# Designing a minibinder against archaeal LptB

How do you grip a surface that is both greasy and highly charged? Our site, on the archaeal lipopolysaccharide export ATP-binding protein LptB, sets aromatic and aliphatic side chains among arginines and lysines. A binder has to cover the nonpolar groups while finding partners for polar ones that would otherwise be content in water.

Here is the target: MLDTAAIEVENVSITFDGVRALDRCTLRVEKGESLGIIGPNGSGKTTLLNVINGYYRPEDGRVMIFGRRIDGLPPHRISRMGVGRVFQVTNVFKNMTVLENIMAQGVWMKERKNLRSRALEIMDLVGLPRNLKDELAGNVSGGQQKLVDIARALLPQPEILMLDEPVAGIHPIIKEKIIEVVDRLRRDGKTLMVVSHDIPSILRMVDRLAFMNAGSILMVGDPDEVRRSSKVVEAYLGV

And here is the starting binder: MTVPELNYADGQDGLLLLKPDPDDEDDINIYVAVVEGDSTDYDWEQITDDEADELLDDAESVEFVEVDV

Backbone model:
């Protein structure tokens, strides 16, 4: 018997100020699969993540997580179903410590035993030195703040993790750490969605690529085949 | 300090606060307070994990807000 899909997006449309941000968008992510999404700016990549997270309610279509319909549910309900999100812009609680930022995600968990120890283990996982645990998150570097964001998303042990441009604008040393963490999660069987315009980086983090343009998924497949297709090449070259 | 604010259909909103147990830092105590107008003098009541989960499941939205403690 084939596995149940982790994420199903079926004919989803949404319009903002007369612009169709998603246009009958259809996508399936299997449990344990890492799917990358590439496409030009304005193709709808972040809007799609926001629909799945519950920040946007689609006008048409449906969204399902583990076979359960979730379009229309608020973001906190979707988070508690095991869906984690790392946003492109870091959003740490600057006046709380690194450790406090991570532990705050305990609110989404059904079981909170050993929370501090688990948060420290998550710091190790993402490569945050433990001597930063009591620093205010606003006082660590921008790259370290990104690692705090990832650590926060991982504390609840989500079954699905969605990352929006996880390496954009990140110093090369931290970028390498992020790629290694995401690749480790992929190899361990976590379900991932990764949005990125950095092709060399996304190829290291995903099992398949989807190409998105004008609010729709136009192809999904083997990463080398997708990135070399005439549709993708023409979209990025402007021919 | 930043804590979750729980918003409900009947308009009775609340705040949650997670704090380490002073006797065992690996354990978390959970507190709730009712939001009363513009007051920042919160009356925190300790609740169980199950009670916190019910409050979260019943909320229409949850938003992290900055409060004075």

All structures here are computed, as is every verdict on whether binding rises, falls or holds; nothing is measured. The binder has 69 residues, and every residue we name with a higher number belongs to the target. Each variant is built on the current lead, the best design so far, and compared with it.

## The fourth strand and the flanking contacts

We begin with Asp49Glu/Ala59Ser/Phe64Ile. In the binder's helix, Asp49 forms a salt bridge with the target's Arg112. Ala59, in a loop, makes a backbone hydrogen bond to His76, and Phe64, on the fourth strand, rests against Phe93 and Trp108.

Predicted affinity is lower. Yet Glu49 keeps the salt bridge, Ser59 adds a backbone bond to Arg77, and Ile64 reaches Ala104 and Val107 as well as the old partners. Elsewhere, Asp26 loses a backbone bond to Leu115 and Ile30 leaves Arg112. Those losses may matter, or a branched chain may be a poor substitute for a flat ring.

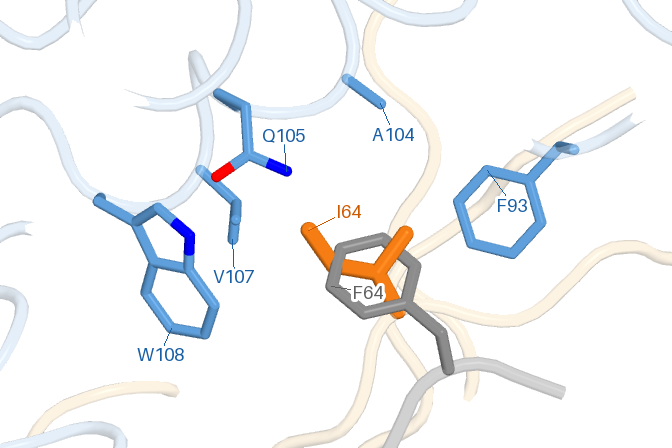
Phe64Ile beside Phe93, Ala104, Val107 and Trp108, with the old side chain gray, the new one orange and target residues blue. Only one of the repeated predictions is pictured each time, with dashes for its possible hydrogen bonds; the discussion ignores those that don't recur across predictions.

Now consider Asp26Tyr/Phe64Leu. Asp26 sits in a binder loop, making backbone hydrogen bonds with Asn114 and Leu115 and also bonding to Ser117; Phe64 has its aromatic neighbours. This variant underperforms in silico. Tyr26 holds only Asn114, and Leu64 touches Phe93 but not Trp108. Either loss could be responsible.

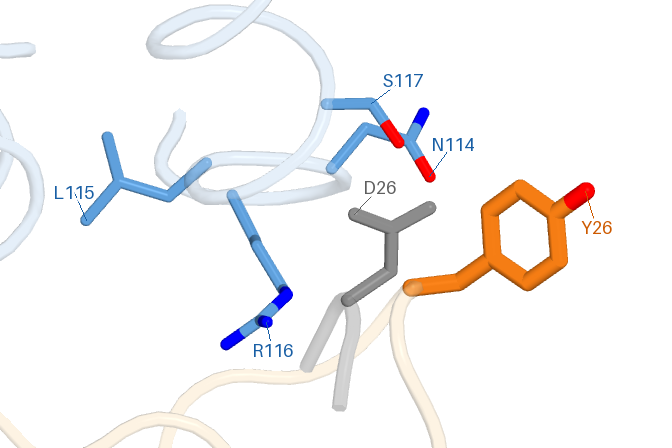
Asp26Tyr beside the target stretch from Asn114 to Ser117.

In Ile30Ala/Asp57Leu, we change a third-strand residue lying against Arg112 and a helix residue that forms salt bridges with Arg80 and Lys110. Predicted binding is sharply reduced, and no reliable complex emerges. Leucine cannot pair with those charges and alanine offers little surface, so both edits plausibly cost something.

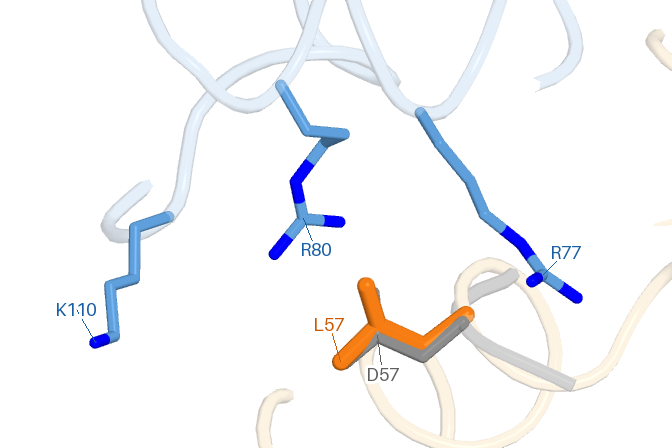
Asp57Leu near Arg77, Arg80 and Lys110.

Leu16Gln/Leu18Glu/Asp49Thr involves the second strand, where Leu16 grazes Val107 and Leu18 covers Gly106, along with the aspartate paired with Arg112. The modelled interaction gets much weaker, leaving the binder's placement uncertain. Putting polar groups against a nonpolar patch is probably costly, and threonine also gives up a salt bridge.

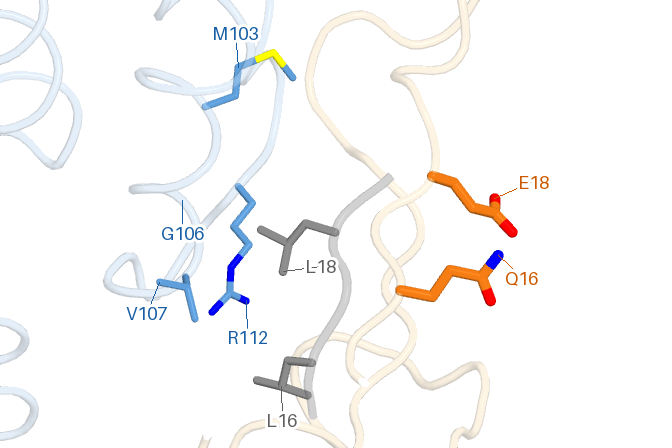
Leu18Glu and Leu16Gln near Gly106 and Val107, with the variant laid onto the earlier design's pose.

Val62Leu/Phe64Asn takes us back to the fourth strand, where Val62 nestles against His76 and Trp108, and Phe64 against Phe93 and Trp108. The pair is predicted to impair binding, and there is no trustworthy structure to inspect. Asparagine likely covers the aromatic patch poorly, though we cannot separate its effect from the leucine's.

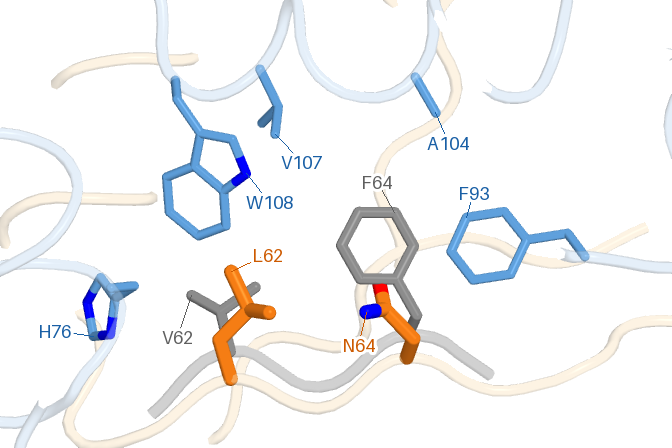
Phe64Asn and Val62Leu near His76, Phe93 and Trp108.

Next is Glu25His/Leu56Ala. Glu25, in the loop, pairs with Arg116. Leu56, in the helix, leans on Arg80 and Val107 and makes a backbone bond to His76. Predicted affinity is far lower, with no dependable binding mode. Alanine may leave a gap where leucine sat, while histidine removes a negative charge facing an arginine.

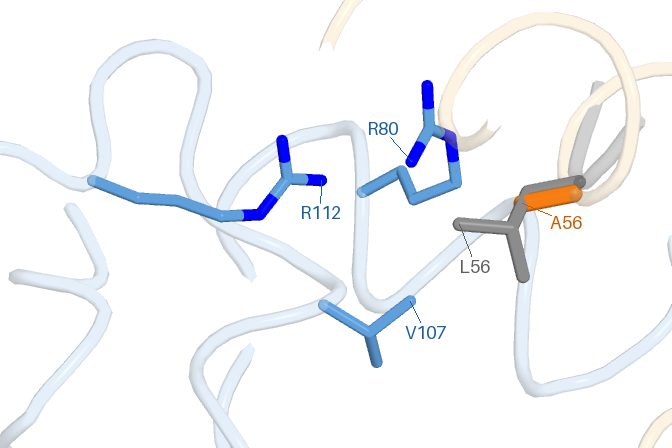
Leu56Ala near Arg80, Val107 and Arg112.

## The helix, the aromatic patch and the loop

Take Thr2Asp/Asp53Asn. Thr2, on the first strand, touches Phe93, and Asp53, in the helix, forms salt bridges with Arg80 and Arg112. Predicted binding is improved, and this becomes the current lead.

Asn53 hydrogen-bonds to those same arginines and now also rests on Lys110, bonding to its backbone. Asp2 keeps Phe93 and reaches Met96, as does Met1, while Phe64 gains Ala104. An amide can donate a hydrogen bond to a backbone carbonyl, which a carboxylate cannot. That may repay the lost charge, although the edits share the credit.

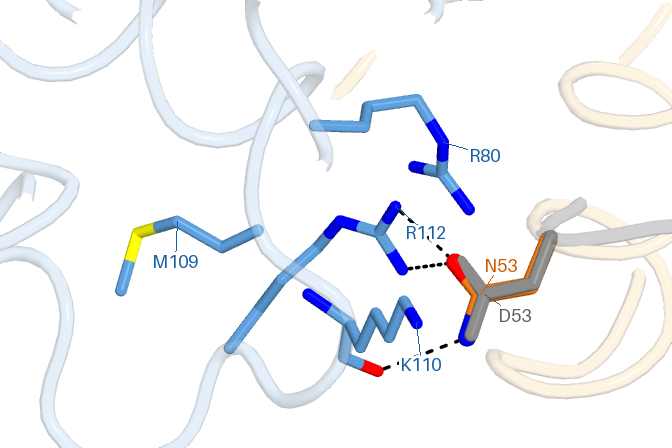
Asp53Asn among Arg80, Lys110 and Arg112.

On that background comes Ile28Val/Phe64Trp. Ile28, on the third strand, contacts Leu115, and Phe64 by now touches Phe93, Ala104, Val107 and Trp108. The variant outperforms the current lead in silico, so both edits carry forward.

Each new side chain keeps its predecessor's partners, but tryptophan's broader ring probably covers the patch more fully. The surroundings shift too: Leu18 reaches Val107, and Asp26 trades its backbone bond with Asn114 for one with Arg116. The smaller valine could contribute to that adjustment.

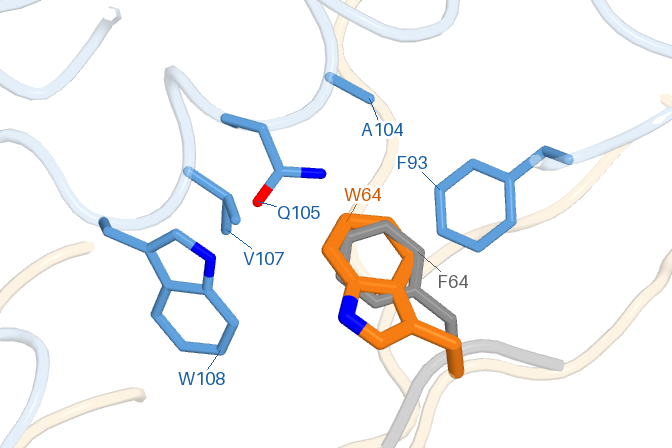
Phe64Trp against Phe93, Ala104, Val107 and Trp108.

What about Asp26Met/Ser61Thr? Asp26 now pairs its backbone with Leu115 and Arg116 and bonds to both backbone and side chain of Ser117. Ser61, on the fourth strand, only brushes His76. The modelled interaction gets far weaker, and the binder finds no convincing position. Methionine is the likelier culprit, since it cannot reproduce a carboxylate's hydrogen bonds.

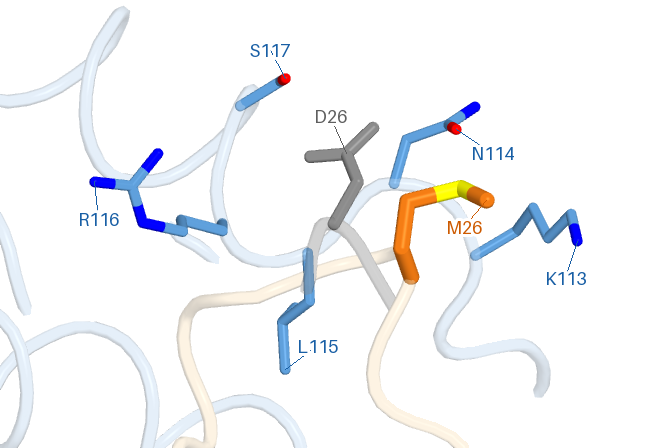
Asp26Met beside Asn114, Leu115, Arg116 and Ser117, with the variant laid onto the earlier design's pose.

In Asn7Ser/Gly14Lys/Asp27Asn, the first two positions lie on strands and have no lasting contact with the target, while Asp27, in the loop, hydrogen-bonds to the backbone of Asn114. Predicted affinity is higher, and all three edits enter the current lead. Asn27 keeps the same bond, and Ser7 and Lys14 remain out of steady contact. The contacts do not explain this gain.

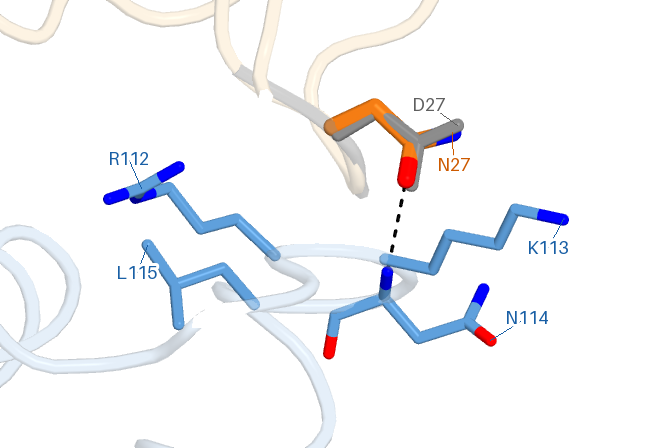
Asp27Asn near Lys113, Asn114 and Leu115.

Then we have Asn53Gln/Val62Gln. Asn53 bonds to Arg112 and the Lys110 backbone, and Val62 lies against His76 and Trp108. Predicted binding is greatly reduced, with no credible arrangement of the complex. An extra methylene may carry the amide at 53 past its partners, and glutamine at 62 puts a long polar chain in place of a compact nonpolar one.

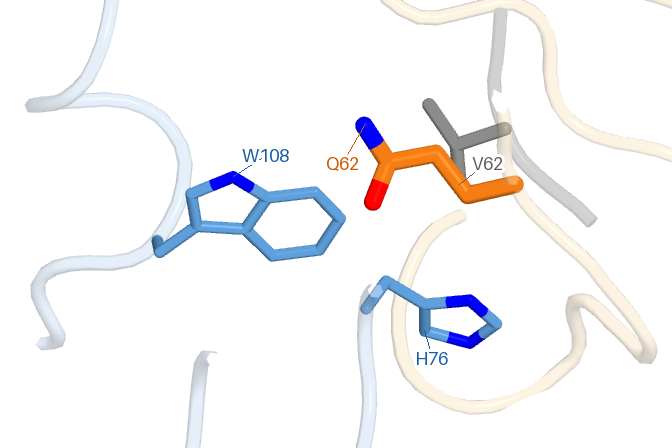
Val62Gln beside His76 and Trp108.

Asn27Val/Trp64Leu replaces the asparagine bonded to Asn114's backbone and the ring spanning Phe93, Ala104, Val107 and Trp108. It underperforms badly in silico. Val27 has no persistent partner, and Leu64 retains only Phe93. Pro4, Leu16 and Leu18 pick up nonpolar contacts, but apparently these cannot make up for a looser loop and the missing ring.

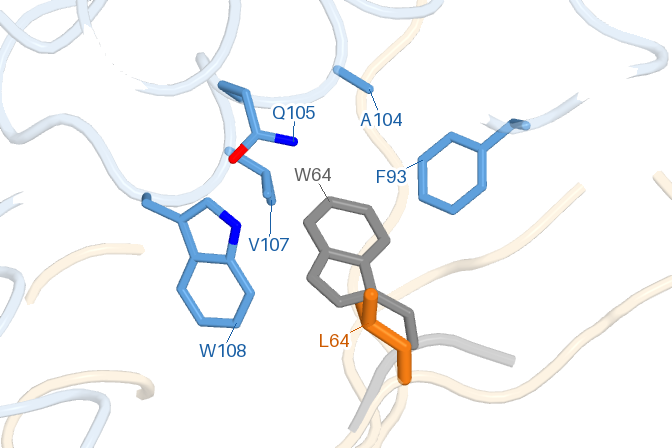
Trp64Leu near Phe93, Ala104, Val107 and Trp108.

With Asp26Val/Trp64Ser, we alter that same ring and the aspartate bonded along Asn114 to Ser117. The combination is predicted to impair binding severely. Ser64 makes no steady contact, and Val26 sits against Lys113 with a backbone bond to Asn114, having lost Leu115, Arg116 and Ser117. Two separate parts of the interface suffer, and both probably count.

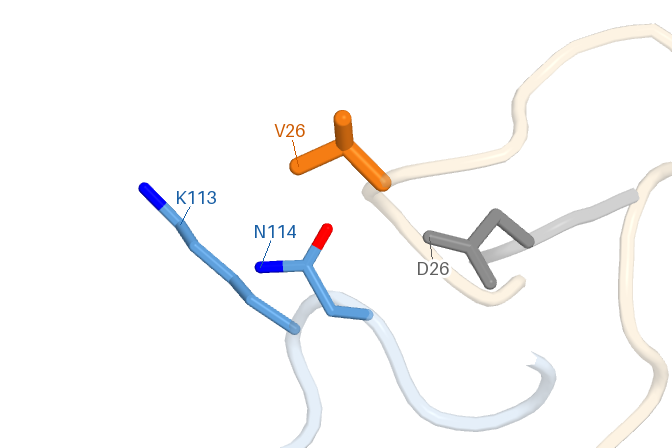
Asp26Val near Lys113 and Asn114, with the old binder laid onto the new pose.

## The sheet face and its polar neighbours

Consider Leu18Asn/Glu60Asp. Leu18 covers Gly106 and Val107, whereas Glu60, on the fourth strand, just skims Pro74 and His76. Predicted affinity is much lower. Asp60 is as peripheral as before, which points toward position 18. Asn18 keeps Val107 and even bonds to the Met103 backbone, but it loses Gly106. The new bond probably fails to repay the cost of taking an amide out of water.

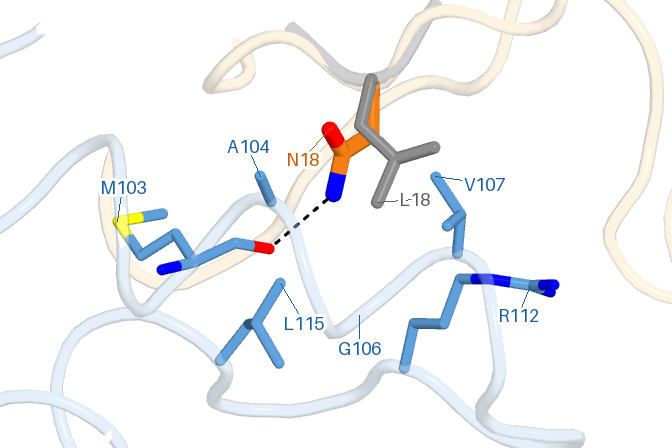
Leu18Asn near Met103, Gly106 and Val107.

Leu18Met/Asp58Glu/Val62Thr changes that leucine on Gly106 and Val107 again, together with Asp58, a helix residue in faint contact with Arg77, and Val62, against His76 and Trp108. Predicted binding is essentially unchanged, so the current lead stays.

Met18 keeps leucine's partners and extends to Ala104 and Leu115, Glu58 remains marginal, and Thr62 preserves valine's contacts. Unless opposing effects cancel, methionine seems to supply the nonpolar surface needed at 18, and threonine the small, branched shape at 62.

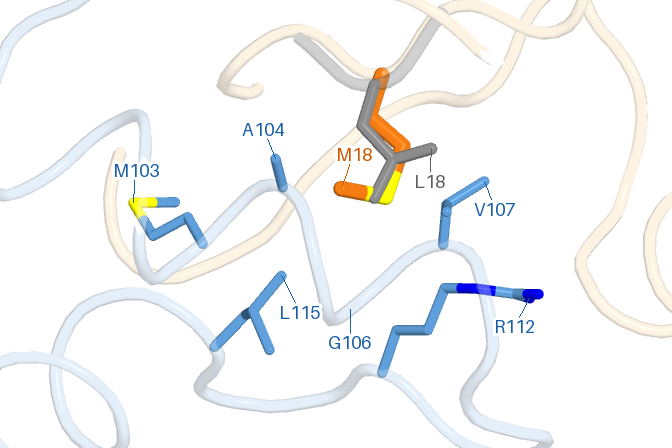
Leu18Met among Ala104, Gly106, Val107 and Leu115.

In Glu25Ala/Asp26Gln, the glutamate by this stage hardly meets Arg116, while the aspartate bonds to Asn114 and Ser117 and pairs its backbone with Leu115 and Arg116. The modelled interaction gets weaker. Ala25 is similarly marginal, and Gln26 keeps the backbone pairing but loses Asn114 and Ser117. Being polar seems insufficient here; aspartate's short reach or its charge probably matters.

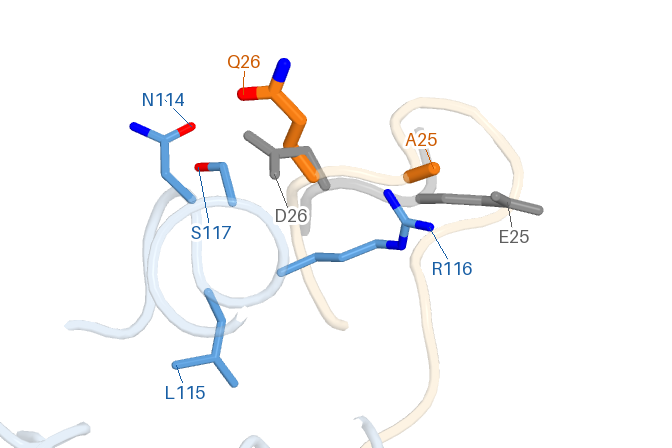
Asp26Gln and Glu25Ala beside Asn114, Arg116 and Ser117.

Asn53Thr/Val62Glu replaces the amide that engages Lys110 and Arg112 and the valine next to His76 and Trp108. Predicted binding falls steeply. Thr53 loses those hydrogen bonds and makes only glancing contact with Arg80 and Arg112. Glu62 still touches valine's partners, but brings a carboxylate against a tryptophan ring. Either edit could account for the decline.

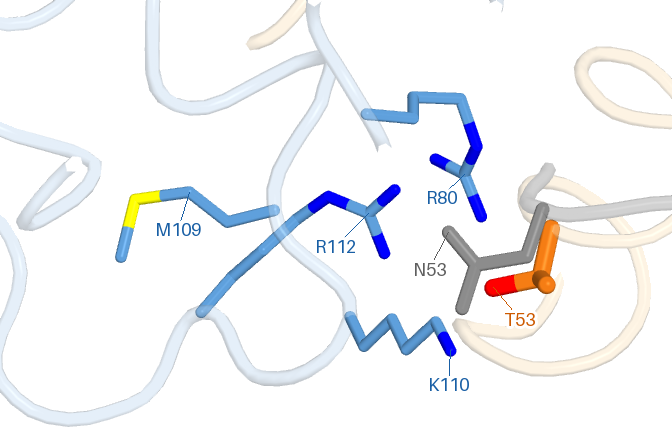
Asn53Thr near Arg80, Lys110 and Arg112.

## What the site asks of a binder

The best design overall carries Thr2Asp/Asn7Ser/Gly14Lys/Asp27Asn/Ile28Val/Asp53Asn/Phe64Trp. Its predicted binding is far better than that of the starting binder, and its interface is modelled with confidence.

Its sequence is: MDVPELSYADGQDKLLLLKPDPDDEDNVNIYVAVVEGDSTDYDWEQITDDEANELLDDAESVEWVEVDV

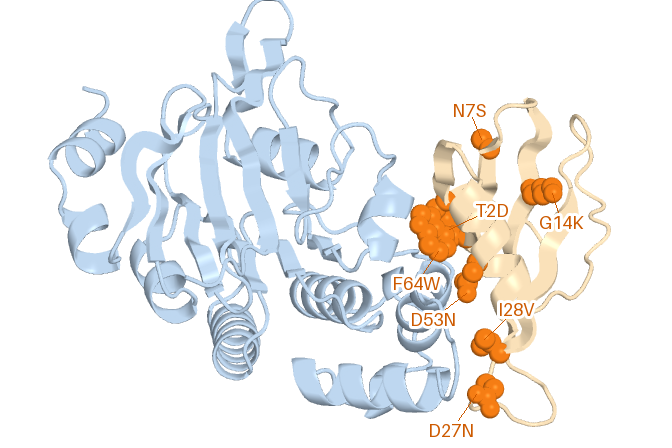
The whole final complex, with the target pale blue, the binder pale orange and side chains that differ from the start as orange spheres.

Because edits always come in groups, our preferences for single positions are inferences. On the nonpolar surface, the predictions favor a large aromatic at binder position 64, with tryptophan spanning the target's Phe93, Ala104, Val107 and Trp108. They favor leucine or methionine at 18 over Gly106 and Val107, and a small branched residue, valine or threonine, at 62 against His76 and Trp108. Leu56, Val28 and Ile30 provide further packing, and the binder's amino terminus covers Met96.

Around that surface, they favor precisely placed polar groups: aspartate at 26 for the Asn114 to Ser117 stretch, asparagine beside it at 27, and asparagine at 53 for Arg112 and the Lys110 backbone. Asp49 and Asp57 retain salt bridges with Arg112 and Arg80, though the designs with higher predicted affinity show that not every acid near this basic site needs to stay.

The predictions argue against giving up the ring at 64, putting polar groups at 18 or long polar chains at 62, trimming 30 or 56 to alanine, and replacing Asp26 or Asn53, even with a close relative. Above all, they favor a side chain whose shape and chemistry fit its spot over one that simply touches more of the target.